Engineer: Which surface of the C-phycocyanin beta subunit does this 66-residue minibinder cover?

The target is: TFDAFTKVVAQADARGEFLSDAQLDALSRLVAEGNKRIDTVNRITGNASSIVANAARALFAEQPSLIAPGGNAYTNRRMAACLRDMEIILRYVTYAVFTGDASILDDRCLNGLRETYLALGVPGASVAEGVRKMKDAAVAIVSDRNGITQGDCSAIISELGSYFDKAAAAVA

The starting binder is: MEEVEITLPSGKKLRLRWEELPDEKLYVELSAGDNRRSLTILVDDVERFIGMIIRNAFVLYVLLFQ

Predicted starting complex, target first:
Amino acid sequence: TFDAFTKVVAQADARGEFLSDAQLDALSRLVAEGNKRIDTVNRITGNASSIVANAARALFAEQPSLIAPGGNAYTNRRMAACLRDMEIILRYVTYAVFTGDASILDDRCLNGLRETYLALGVPGASVAEGVRKMKDAAVAIVSDRNGITQGDCSAIISELGSYFDKAAAAVA
Amino acid sequence: MEEVEITLPSGKKLRLRWEELPDEKLYVELSAGDNRRSLTILVDDVERFIGMIIRNAFVLYVLLFQ
Repeated sequence: TFDAFTKVVAQADARGEFLSDAQLDALSRLVAEGNKRIDTVNRITGNASSIVANAARALFAEQPSLIAPGGNAYTNRRMAACLRDMEIILRYVTYAVFTGDASILDDRCLNGLRETYLALGVPGASVAEGVRKMKDAAVAIVSDRNGITQGDCSAIISELGSYFDKAAAAVA
Repeated sequence: MEEVEITLPSGKKLRLRWEELPDEKLYVELSAGDNRRSLTILVDDVERFIGMIIRNAFVLYVLLFQ
């Protein structure tokens, strides 16, 4: 989203031209959401450790075979790899929220990930459930009325959820 | 704290400051005149992220300070 608008705005400014009504409407929506977007990034980043830890705890409670002998998260090394993968996914979801599109999430995180997990024996459906648990935690944090986010945040919350949904679908 | 100042095609100035924090976090501050916005974001490549900010400086100026 940023790159597309950067070209449009720079061209208009360099020419001294006004944007079209459609371009003005699109830009006005981005401006109105800018504070909510920054707040959302800050709240996710400030709670990143708890989002990952709580999602992993819930996943392992529901799927204890993952942490039993033979499970994909059995051993300290495998557990650490699981937590790191979840943290990486959360990182790129956060990038997507900041930039307003999924391009970096797709290109740097999700492209080819299902195939990689199949090759390594990582259960993609379990990763997807972990991602869905991170979605629930992050949405709860951003929706919390006692936080600093003001006004109607339903659009940014829906957008945030969609990036988690994209990640879960990519590995399922 | 690292810092650069960006002069936009319009002549407006955007100040960008950043500092790497523990646990792969990045503190970023954008300011124009007396107005300031800050965020902390999880990053794996600070130079790439800062490069994206610089490349999109004019749009960020409009989004945050207009």

Analyst: A mostly helical face, running across target residues G34 to A48 and R84 to R108. All structures and binding outcomes here are computational estimates, and none has been measured. Each mutant is built on and compared with the reference, the best design so far.

Engineer: What's the predicted binding outcome of V59->K in the binder's helix?

Analyst: A large improvement, making this the reference. The starting binder has no reliable placement, whereas this one docks with K59 in a salt bridge to target D101. Valine cannot pair with a charge, so the bridge may help locate the helix.

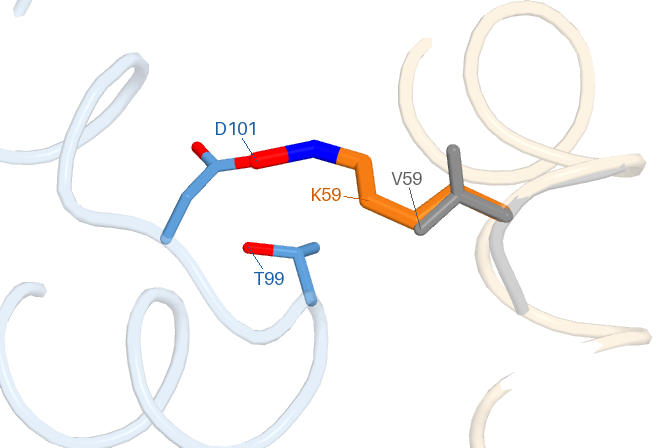
V59->K beside target T99 and D101, with the old side chain gray, the new one orange and target residues blue. These views use one predicted model apiece and draw its polar contacts as dashes; the text follows the consensus of the predictions, so the two can differ.

Engineer: Is K12->N with V62->T predicted to strengthen or weaken binding?

Analyst: To weaken it greatly, leaving no dependable docking. Neither K12, on the binder's second strand, nor V62, on its helix, consistently touches the target in the reference, so contacts don't explain this.

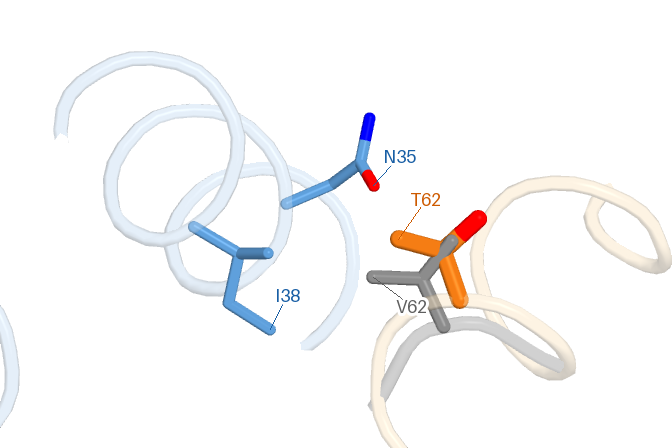
V62->T with target N35 and I38.

Engineer: Would K59->Y disrupt binding?

Analyst: Yes, severely, in the prediction. Tyrosine cannot keep the salt bridge to target D101, and the binder's placement becomes uncertain. This reference seems to depend on that charge pair.

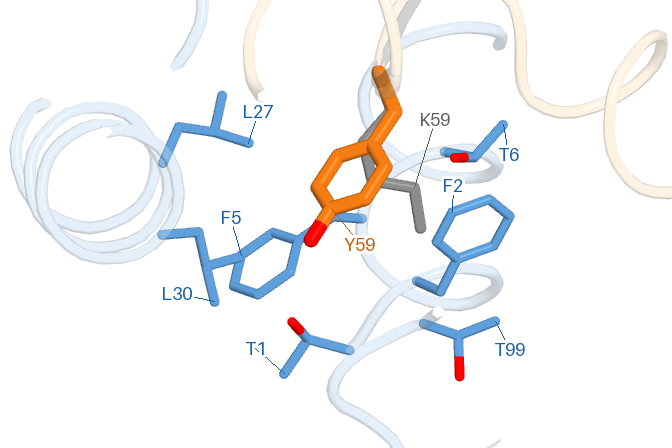
K59->Y with target residues including F2, F5 and T99.

Engineer: Tighter or looser predicted binding after R37->M with Q66->R?

Analyst: Much looser, as modelled, with no settled arrangement. In the reference, R37 on the binder's fourth strand rests against target I38, and the terminal Q66 grazes target L30. Either change could be responsible.

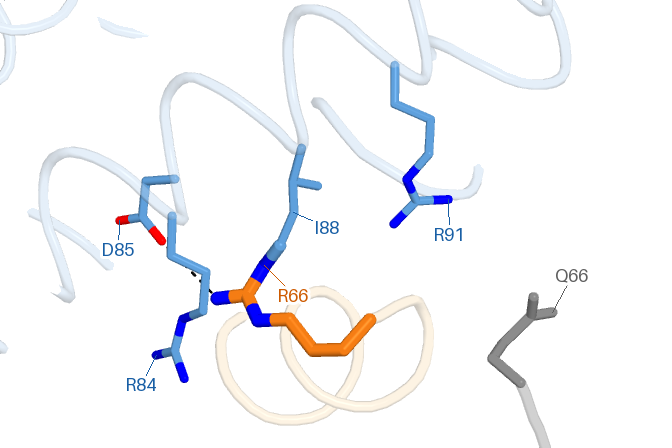
Q66->R with target R84, D85, I88 and R91.

Engineer: Which better describes E24->Y with T40->L, a stronger predicted binder than the reference or a weaker one?

Analyst: A far weaker one is predicted, without a convincing fit. Binder loop residue E24 originally forms a salt bridge with target R91, though near the like-charged E87. T40, on the fourth strand, lies against target T45 and makes backbone hydrogen bonds to N42 and T45. Losing the charge or crowding the strand could each hurt.

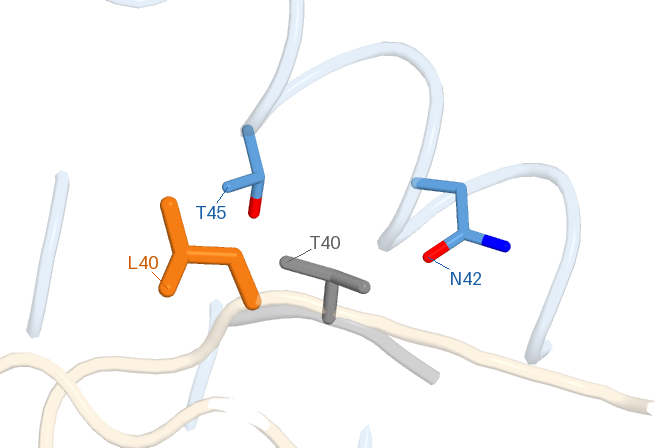
T40->L with target N42 and T45.

Engineer: What's the outcome of K12->S?

Analyst: A large reduction in predicted binding, and the docking is again unresolved. Binder K12 has no lasting target contact to lose. It might support the fold or the overall charge balance, but that is conjecture.

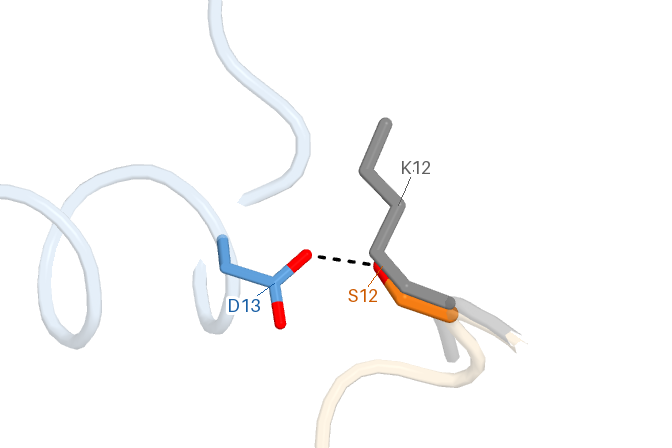
K12->S with target D13.

Engineer: Is L64->E expected to strengthen or weaken binding?

Analyst: To weaken it sharply. L64, on the binder's helix, sits against target I38, while the mutant has no clear placement. Glutamate is probably costly to strip of water beside that hydrophobic side chain.

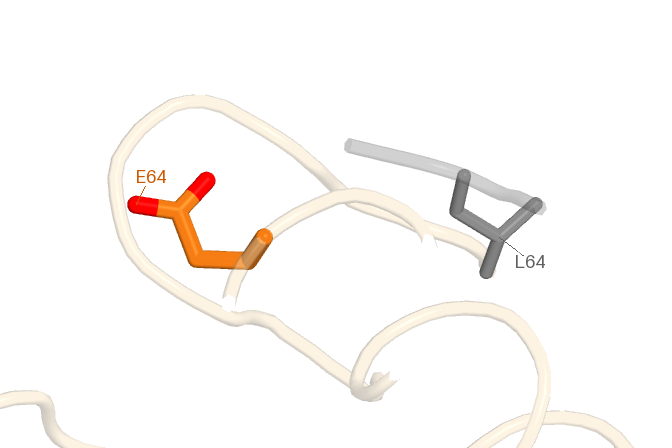
The L64->E change in the binder.

Engineer: Would R48->W together with K59->Y disrupt binding?

Analyst: No, predicted binding is greatly enhanced, and both helix changes enter the reference. Binder R48 sits against target R108, positive beside positive. W48 removes that repulsion and lies against target Y95, I104 and R108. Y59 trades the D101 salt bridge for contact with target F5 and a hydrogen bond to the T99 backbone. Binder V43 also gains contact with target Y95, while binder L60 loses target F98.

Since K59->Y alone fares badly, W48 makes the difference between those two mutants, perhaps anchoring the helix well enough that the bridge is dispensable. Whether tyrosine beats lysine alongside W48 is unknown.

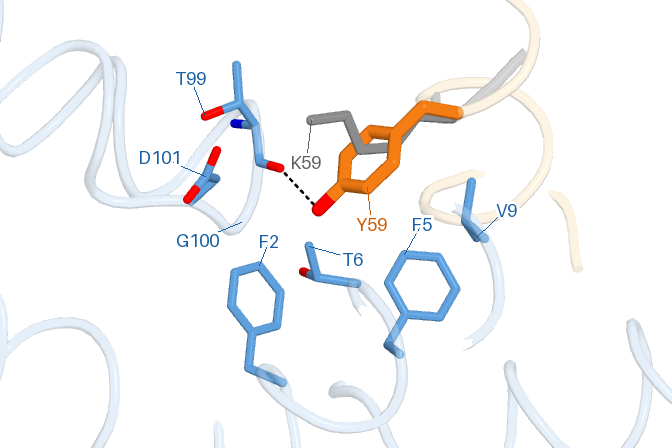
K59->Y with target residues including F5, T99 and D101.

Engineer: Tighter or looser after S38->R?

Analyst: Slightly tighter in the prediction, so it joins the reference. Both residues make the same backbone hydrogen bond from the binder's fourth strand to target N42, which leaves the small gain unexplained.

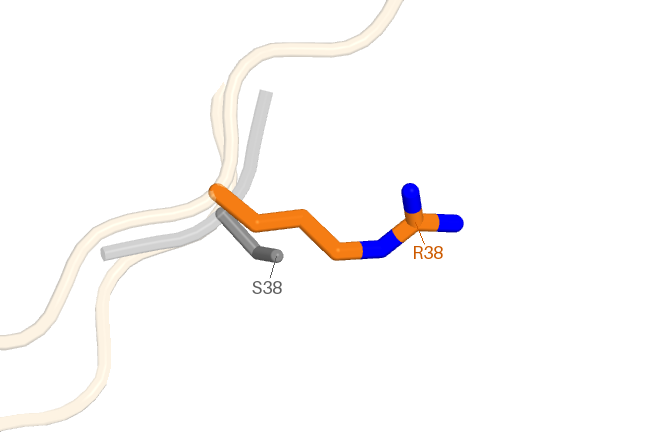
The S38->R change in the binder.

Engineer: Is M52->D expected to make a stronger binder or a weaker one?

Analyst: A much weaker one, as computed. M52 reaches from the binder's helix to target F98, T99 and I104. Aspartate is shorter and charged, probably a poor match for that largely nonpolar patch, and no reliable docking remains.

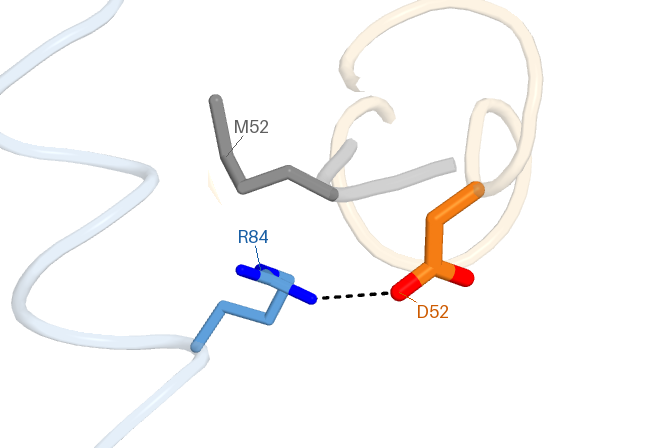
M52->D with target R84.

Engineer: What's the outcome of K25->S with D44->Y?

Analyst: A large predicted reduction. Position 25, on the binder's third strand, has no consistent contact either way. Loop residue D44 gives up its salt bridge to target R84, while Y44 meets target I88, R91 and Y92 and forms hydrogen bonds with I88 and Y95. Binder S10 also gains contacts with target D13. However, binder E24 loses its own bridge to R84, and binder L39 loses target V41. Those losses may outweigh the gains, though neither change is isolated.

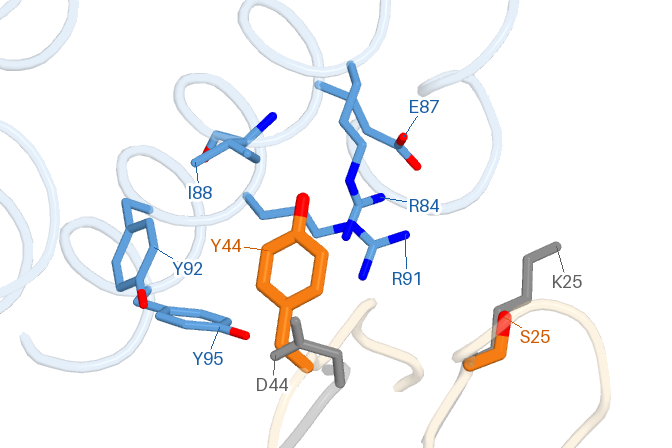
D44->Y and K25->S with target residues including R84, I88, R91 and Y92.

Engineer: Is K25->H with Q66->W predicted to strengthen or weaken binding?

Analyst: Neither; predicted binding stays about the same, and the reference stands. The old residues have no regular partners. H25 brushes target T45, W66 rests on target V31, and binder P9 and S10 reach target A14 and D13, respectively. These peripheral additions apparently bring little net benefit.

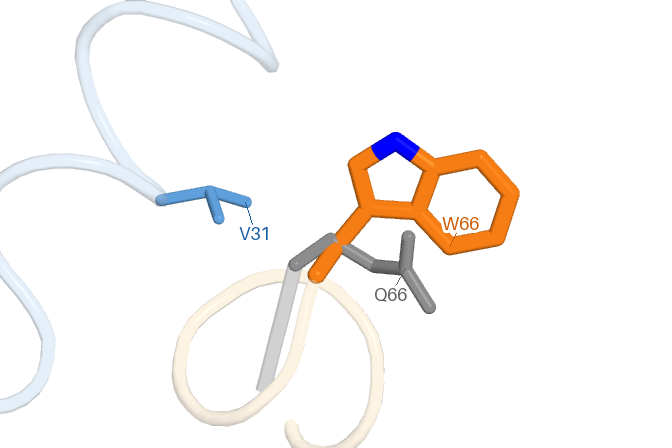
Q66->W with target V31.

Engineer: Would L39->N disrupt binding?

Analyst: Yes, a severe loss is predicted. L39, on the binder's fourth strand, nestles among target I38, V41 and F98. Asparagine's amide would probably lack hydrogen-bond partners there, and the mutant finds no trustworthy placement.

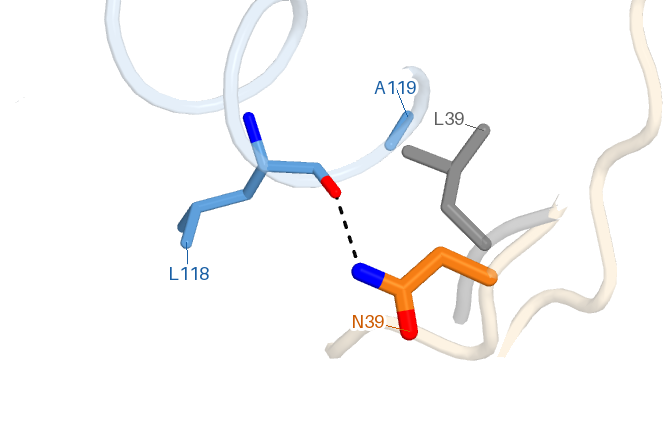
L39->N with target L118 and A119.

Engineer: Tighter or looser after L63->M with Q66->G?

Analyst: Looser, as modelled. On the binder's helix, L63 contacts target R37 and T99, whereas M63 keeps R37 and exchanges T99 for target L30. G66 only skims target V31. Binder P9 and S10 pick up target A14 and D13, but binder V43 loses target Y95. Trading central packing for edge contacts may be the cost, and either change could cause it.

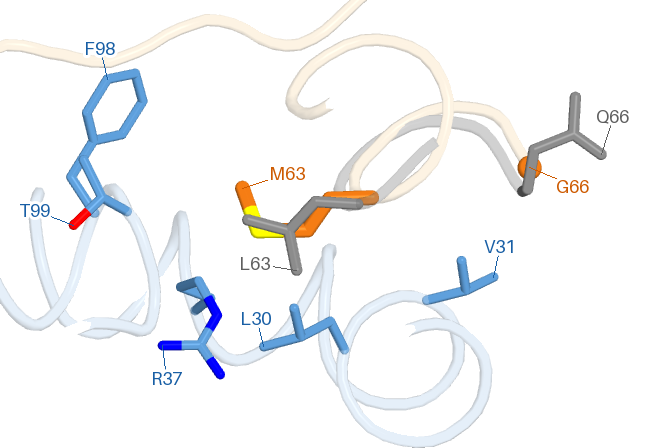
L63->M and Q66->G with target L30, V31, R37, F98 and T99.

Engineer: Which design ranks highest overall?

Analyst: The one carrying S38->R, R48->W and V59->Y relative to the start. It has a confidently modelled interface and far better predicted binding than the starting binder.

Its sequence is: MEEVEITLPSGKKLRLRWEELPDEKLYVELSAGDNRRRLTILVDDVEWFIGMIIRNAFYLYVLLFQ

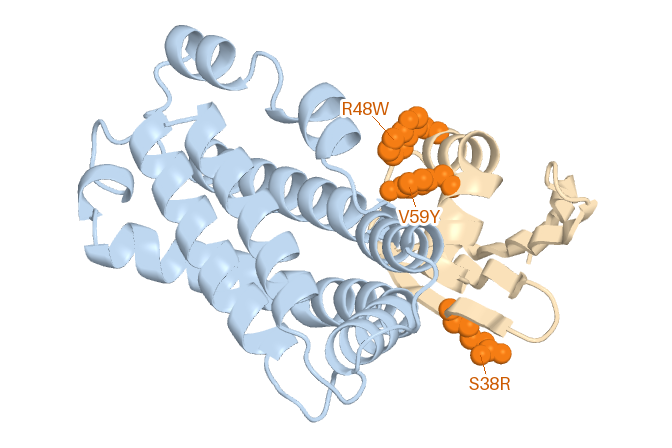
The whole final complex, with the target pale blue, the binder pale orange and side chains that differ from the start as orange spheres.

Engineer: What does this target want from a binder?

Analyst: The predictions favor hydrophobic cover from a strand and a helix. The binder's fourth strand makes backbone hydrogen bonds to target N42, T45 and Y95, while its L39 and I41 cover target I38, V41, Y95 and F98. On the helix, the favored choices are a large aromatic at 48, facing target Y95, I104 and R108, and nonpolar side chains at 52 and 64. Binder F49, I53 and L60 also gather around target F98 in the final model.

Polar partners surround that core. Acidic residues at binder 24 and 44 pair with target R84, and 24 also with R91. At binder 59, lysine pairs with target D101, while tyrosine reaches the target's T99 backbone and fares well only alongside W48.

The predictions disfavor polar or charged replacements at binder 39, 52 and 64, and suggest avoiding a positive charge facing target R108. They also argue for keeping the binder's acidic loop residues and K12, and against assuming that extra contacts at the rim will improve predicted binding.